Engineer: The target is the ribosomal processing cysteine protease Prp from Eubacteriales: MIKINIGKDSAGTIRTFVVKGHAGFAEEGSDIVCSAISAIAYTAVGAIEELIGLKGFFKQKNGFMSCKLDMELSPEKRHDANVIMATAEIGFKQIEFAYPDYVKVLDEEV

The starting design is a 70-residue minibinder: SNFPKAVEIIHYLLKAFADKRGSADAKDQAYKIFDKYPPSKIKTPKDFLEFLASIYKAFVKNGLFKKFSS

Backbone model:
Amino acid sequence: MIKINIGKDSAGTIRTFVVKGHAGFAEEGSDIVCSAISAIAYTAVGAIEELIGLKGFFKQKNGFMSCKLDMELSPEKRHDANVIMATAEIGFKQIEFAYPDYVKVLDEEV
Amino acid sequence: SNFPKAVEIIHYLLKAFADKRGSADAKDQAYKIFDKYPPSKIKTPKDFLEFLASIYKAFVKNGLFKKFSS
Repeated sequence: MIKINIGKDSAGTIRTFVVKGHAGFAEEGSDIVCSAISAIAYTAVGAIEELIGLKGFFKQKNGFMSCKLDMELSPEKRHDANVIMATAEIGFKQIEFAYPDYVKVLDEEV
Repeated sequence: SNFPKAVEIIHYLLKAFADKRGSADAKDQAYKIFDKYPPSKIKTPKDFLEFLASIYKAFVKNGLFKKFSS
């Protein structure tokens, strides 16, 4: 199972997502559910890098991705980051809805 | 309820990413996938997964993404 932890502050702003594990839908390296979740996560990271100009917020290793936007941002940049993060959350939840045995999206307060 | 909008945004961002960071070969492979899966053909989460898995594999092969798991 892939677990996706979405960290939200008290205002509901998404500040983090952490993706851990393996879906177990198919063989590792060929798992299309893992591939889909990874593509959504990398899209969000790429958009934050290119459209907001941030670096150093993303960490990755085998079966693990962490996007953390804990730094201070201008209100405009925080808003734009939240639009990107909310888009990723929608994508993650759609895959969870279709593949509930393989993906779990969890909300956390940060 | 916001699924069609999220599909359009993600599809657009993936295309922009290929245009900005892709080699000519990477863009050629990616455009074949974008042509096969225009936003108008991505109606269900299954369609979305097929599109995402296809673009992920092309982007990993071309060094635009790193492998999530080996």

Where does it sit?

Analyst: Its first and third helices lie against a largely hydrophobic helical face of the target, including A36, A39, I40, Y42, T43, T87 and I90, with acidic E49 and E50 at one edge. Its C-terminal loop reaches the target's G63 and F64. Every structure and outcome here is a model's prediction, untested by experiment.

Engineer: Each mutant is compared with the parent sequence, the best design so far. What does L52V/F68L do?

Analyst: Computed binding goes down sharply, and no reliable complex is predicted. In the parent, the binder's L52, on helix 3, covers target A36, A39 and I40, while its loop residue F68 nestles among target V19, C34, G63, F64 and M65. Both changes shrink a hydrophobic side chain, and either could be responsible.

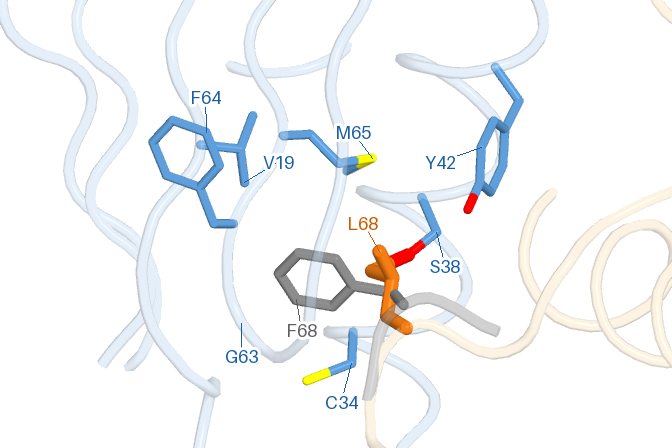
F68L beside target V19, C34, F64 and M65, with the old side chain gray, the new one orange and target residues blue. The close-ups each come from a single predicted structure, whose polar contacts are dashed; the text goes by what most predictions agree on, which may be fewer bonds.

Engineer: And F65K, in the same loop?

Analyst: It is far inferior by the score, with no dependable binding pose. The binder's F65 rests against target A39 and Y42. Lysine replaces a flat ring with a flexible, charged chain, probably a poor match for that surface.

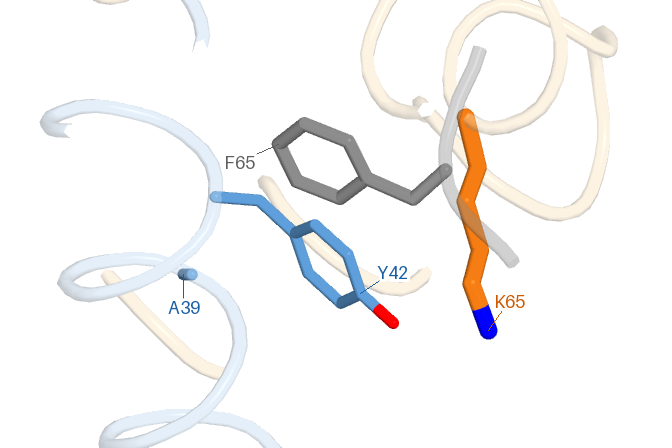
F65K with target A39 and Y42.

Engineer: What about A6K, on helix 1?

Analyst: Computed binding falls steeply, and the binder's placement becomes uncertain. Its A6 touches target I90, so a long, charged side chain may be hard to accommodate against that hydrophobic neighbor.

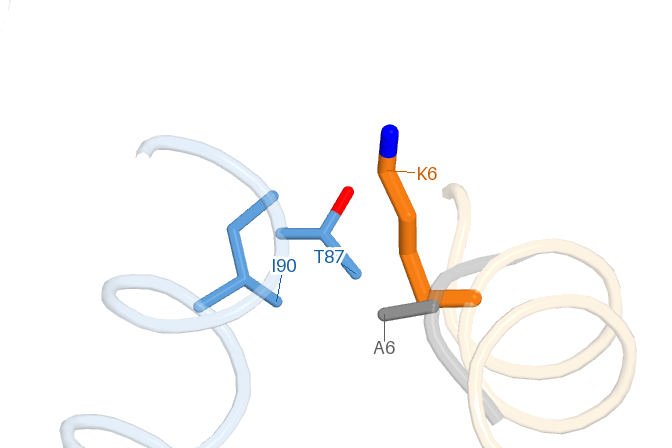
A6K with target T87 and I90.

Engineer: How does L52F/F65N fare?

Analyst: This mutant is much inferior by the score and has no trustworthy pose. Phenylalanine may crowd target A36, A39 and I40, where leucine fits, while polar asparagine removes the ring beside target Y42. The two effects cannot be separated.

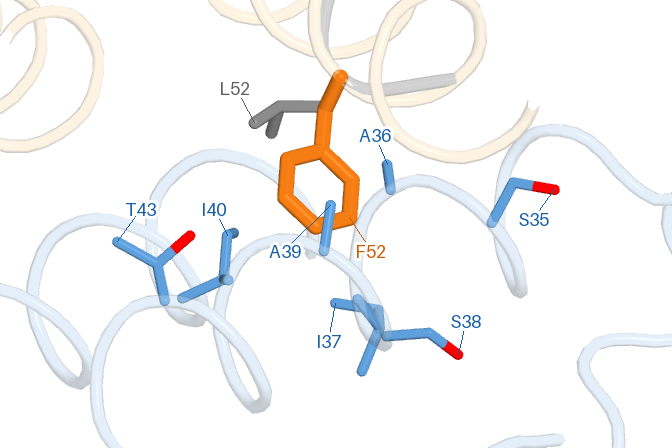
L52F, laid onto the earlier design's pose, with target A36, A39 and I40.

Engineer: What happens with K20S/L49R?

Analyst: Computed binding drops a long way, leaving no credible complex. Serine gives up the salt bridge from binder K20, on helix 1, to target E50. On helix 3, arginine brings charge to where L49 sits among target I32, V33, A36, I95 and Y99. Burying a charge is usually costly, though neither change appears alone.

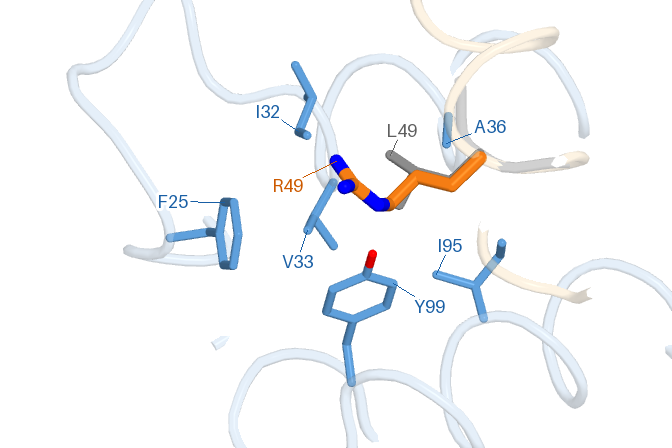
L49R, laid onto the earlier design's pose, with target I32, V33, A36, I95 and Y99.

Engineer: And I10F/L14G, a turn apart on helix 1?

Analyst: Computed binding goes up. Where binder I10 meets target T87, F10 also reaches I40, T43 and A88. G14 only grazes target T43, which L14 contacted, and binder L13 loses T43, while binder F48 gains target G91. The ring plausibly fills the space between the target's helices better, but the credit belongs to the pair. Both changes enter the parent sequence.

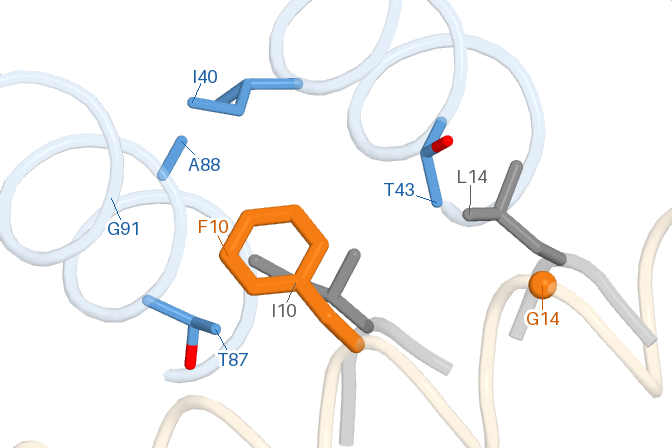
I10F/L14G with target I40, T43, T87, A88 and G91.

Engineer: What does N2P/R21N give?

Analyst: By the score it is far inferior, and the pose is unresolved. Binder N2, near the N-terminus, hardly meets target I90, whereas R21, on helix 1, forms salt bridges with target E49 and E50. Short, neutral asparagine cannot replace those, although proline's constraint on the backbone may also matter.

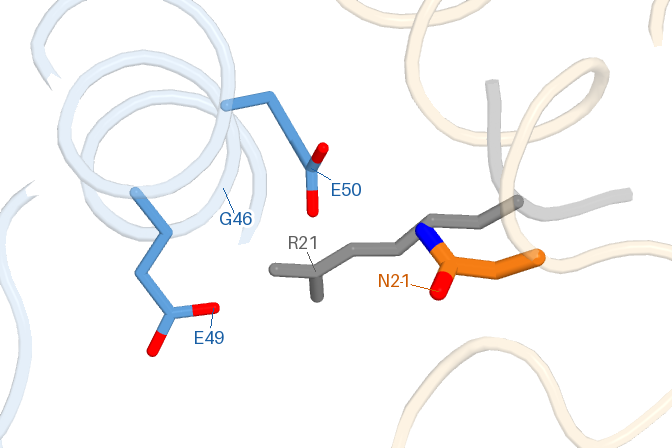
R21N with target G46, E49 and E50.

Engineer: How about S69Y, near the C-terminus?

Analyst: Computed binding goes up substantially. The binder's serine hydrogen-bonds to target H22. Tyrosine instead bonds to the backbone of target G21 and lies against G21, H22, C34 and G63, apparently anchoring the tail through both its ring and a polar contact. Helix 1 also gains contacts, while binder K66 loses target Q60. S69Y is carried forward.

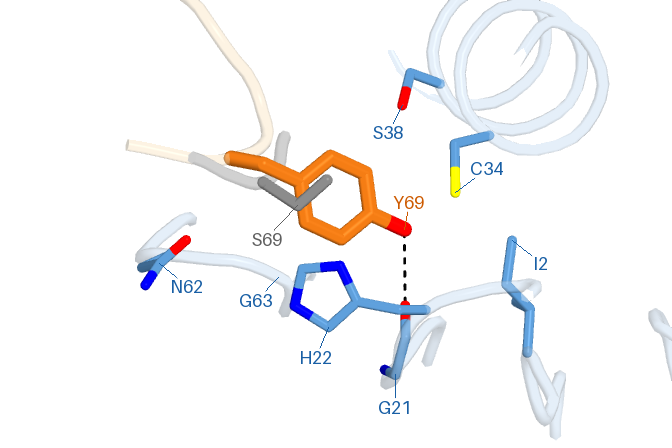
S69Y with target G21, H22, C34 and G63.

Engineer: What comes of K20V/K67I?

Analyst: The mutant is inferior by a wide margin on the score. Binder K20 touches target E50 and L51, and valine keeps only E50. Position 67, in the loop, just brushes target Y42 and Q60 either way. Binder P45 and K46 also lose contacts. Removing two positive charges near an acidic target edge may hurt, but the contacts do not fully explain so large a drop.

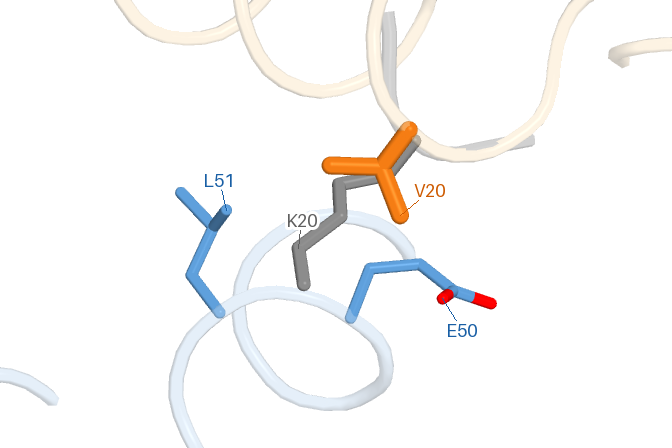
K20V with target E50 and L51.

Engineer: And F17L/F48L, on helices 1 and 3?

Analyst: It is superior by the score. Binder L17 keeps the phenylalanine's contacts with target G46 and E50 and adds T43, while position 48 shifts from target G91 to Q94. Binder L13 regains target T43 and Y56 gains A39, though K20 loses L51. The smaller side chains may let the helices settle more snugly. Both changes join the parent sequence, their separate contributions unknown.

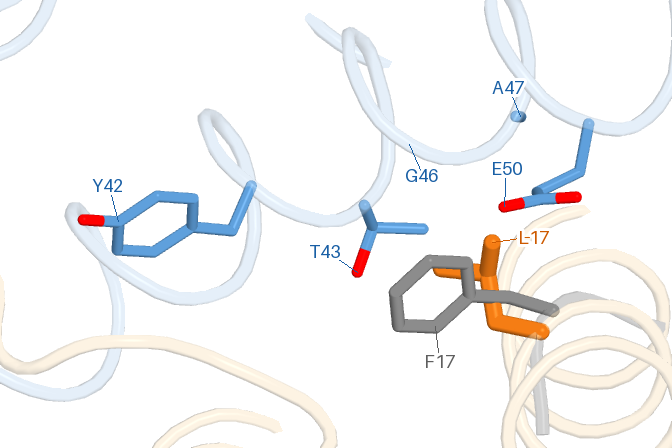
F17L with target T43, G46 and E50.

Engineer: What does L52A do?

Analyst: Computed binding stays about level. Alanine keeps target A36 but gives up A39 and I40, and contacts shift around binder I9, F10, L13 and L48, perhaps compensating. Leucine's bulk seems dispensable in this background, though the parent retains L52.

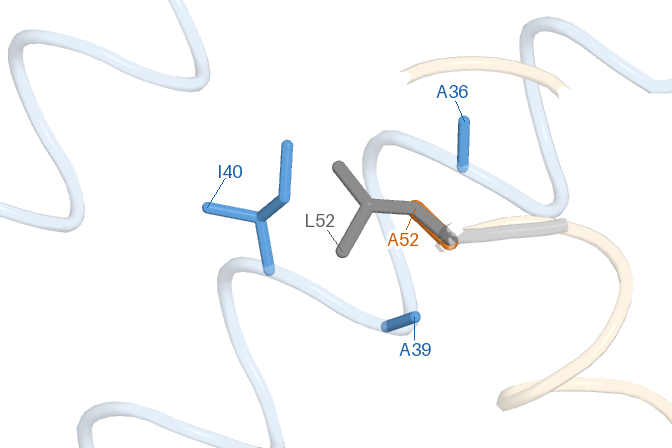
L52A with target A36, A39 and I40.

Engineer: What about F65I?

Analyst: Computed binding goes down. Isoleucine still touches target Y42 but misses A39. Binder Y56 also loses Y42, and binder F68 loses its backbone hydrogen bond to target Q60. Hydrophobicity alone seems insufficient, and the ring may help position its neighbors.

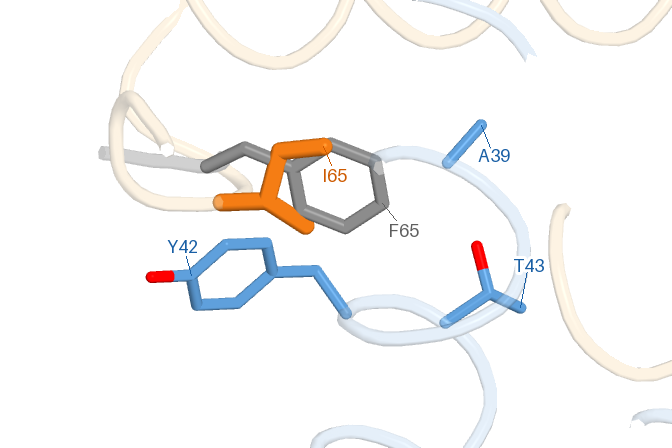
F65I with target A39, Y42 and T43.

Engineer: And A6V?

Analyst: The score is essentially unchanged. Valine meets target I90 just as alanine does, and at the far end binder S70 loses some contact with target N62. A small nonpolar side chain appears sufficient, and A6 stays.

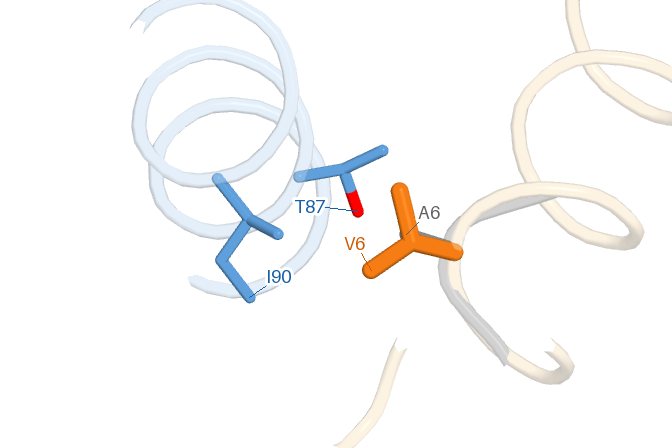
A6V with target T87 and I90.

Engineer: How does L64V/F68L turn out?

Analyst: It is inferior by the score. Binder position 64, in the loop, has no lasting target contact with either residue. L68 keeps target S38, Y42, F64 and the backbone bond to G63, but loses V19, M65 and Q60, despite a few gains elsewhere in the loop. Leucine probably underfills the ring's pocket, although V64 could alter the loop's shape.

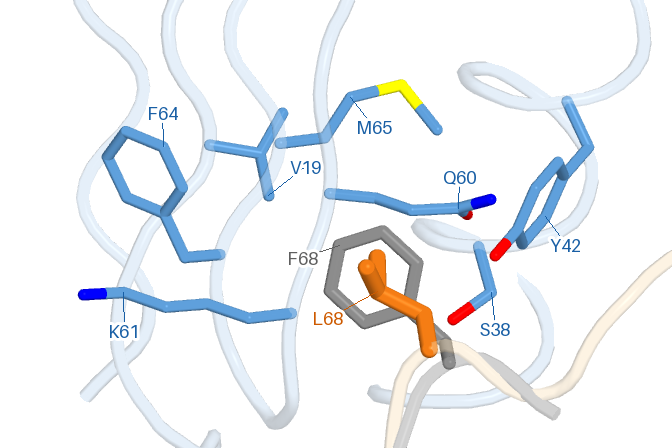
F68L with target V19, S38, Y42, Q60, F64 and M65.

Engineer: What is the result of L49F/Y69R?

Analyst: Computed binding goes down heavily. Binder F49 touches the same target residues as leucine, though binder A53 loses target I32. R69 abandons target G21, H22 and C34, lying by N62 and making a backbone bond with G63, and binder F68 loses target V19. Losing the tyrosine anchor is the likelier cause, but crowding at 49 may contribute.

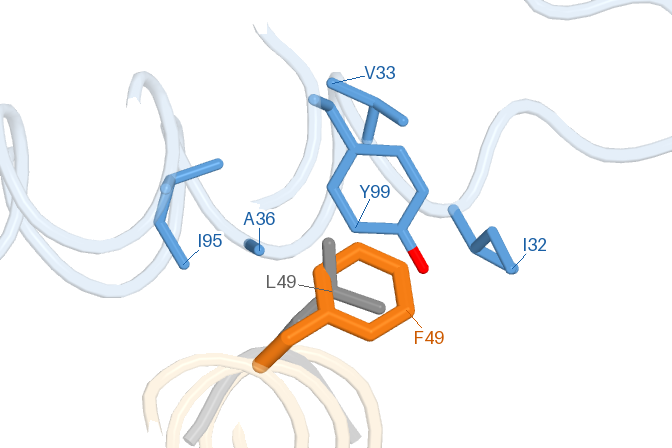
L49F with target I32, V33, A36, I95 and Y99.

Engineer: And G14F/K46W?

Analyst: Mutant and parent score about the same. Binder F14 restores contact with target T43, and on helix 3 W46 adds target F97 and A98 to the lysine's contact with Y99. The extra contact brings no predicted net gain, so neither change is kept.

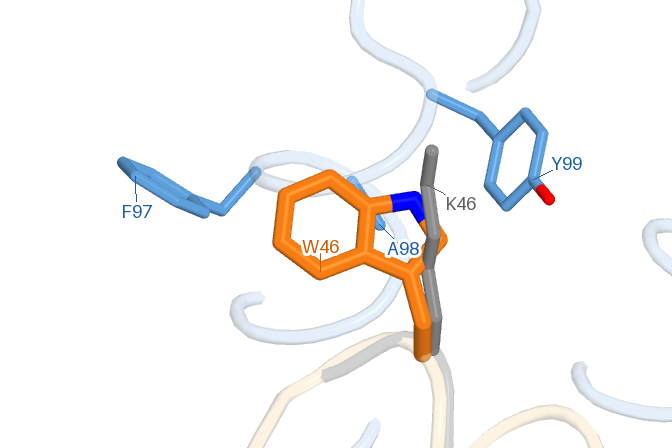
K46W with target F97, A98 and Y99.

Engineer: What does F65Y do?

Analyst: Computed binding holds steady. Tyrosine keeps target Y42, trades A39 for T43, and hydrogen-bonds to T43, including its backbone. The new bonds may merely repay the cost of taking a hydroxyl out of water. Either ring seems to serve, and F65 remains.

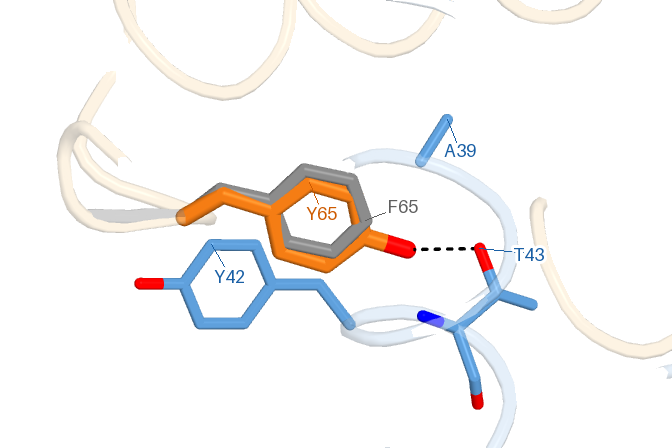
F65Y with target A39, Y42 and T43.

Engineer: How about A6Q/Y56V?

Analyst: It is greatly inferior by the score. Binder Q6 still touches target I90. On helix 3, Y56 spans target S35, S38, A39 and Y42, whereas valine reaches only S35 and A39. Binder F10 also loses target T87 and G91 while gaining T43. Both the missing ring and a longer polar residue at 6 are plausible causes.

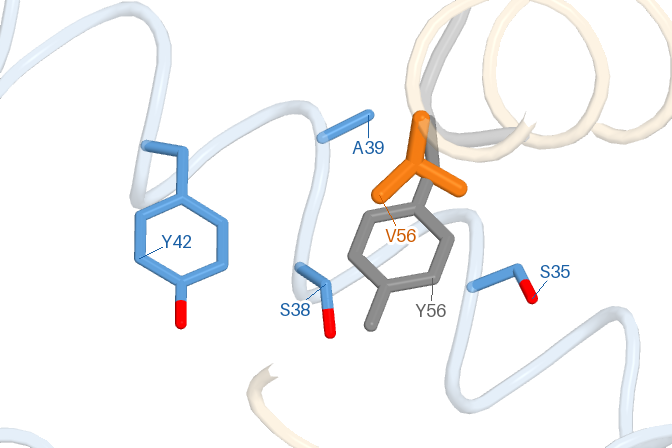
Y56V with target S35, S38, A39 and Y42.

Engineer: Which design is best overall?

Analyst: The one carrying I10F/L14G/F17L/F48L/S69Y, which is far superior to the start by the score and has a confidently predicted interface: SNFPKAVEIFHYLGKALADKRGSADAKDQAYKIFDKYPPSKIKTPKDLLEFLASIYKAFVKNGLFKKFYS

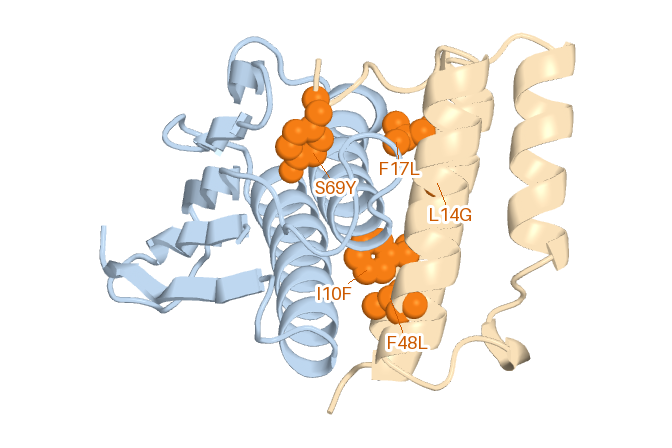
The whole final complex, with the target pale blue, the binder pale orange and side chains that differ from the start as orange spheres.

Engineer: What does this target want from a binder?

Analyst: The predictions favor a hydrophobic helical face with an aromatic tail. The clearest preferences are binder Y69, against target G21, H22 and C34, and a ring at binder 65, phenylalanine or tyrosine, beside target Y42. Binder position 6 suits a small nonpolar residue next to target I90.

Evidence from paired changes is less certain. It favors binder F68 in the pocket by target V19 and M65, F10 between target I40 and T87, Y56 over target S38 and Y42, and leucines at 17, 48 and 49. It also supports keeping binder K20 and R21 beside the target's acidic edge. Binder position 52 tolerates alanine, and large rings at 14 and 46 together add nothing.

The predictions argue against lysine at binder 6 or 65 and, more tentatively, against arginine at 49, stripping those positive charges, or replacing the rings at 56, 68 and 69 with nonaromatic side chains.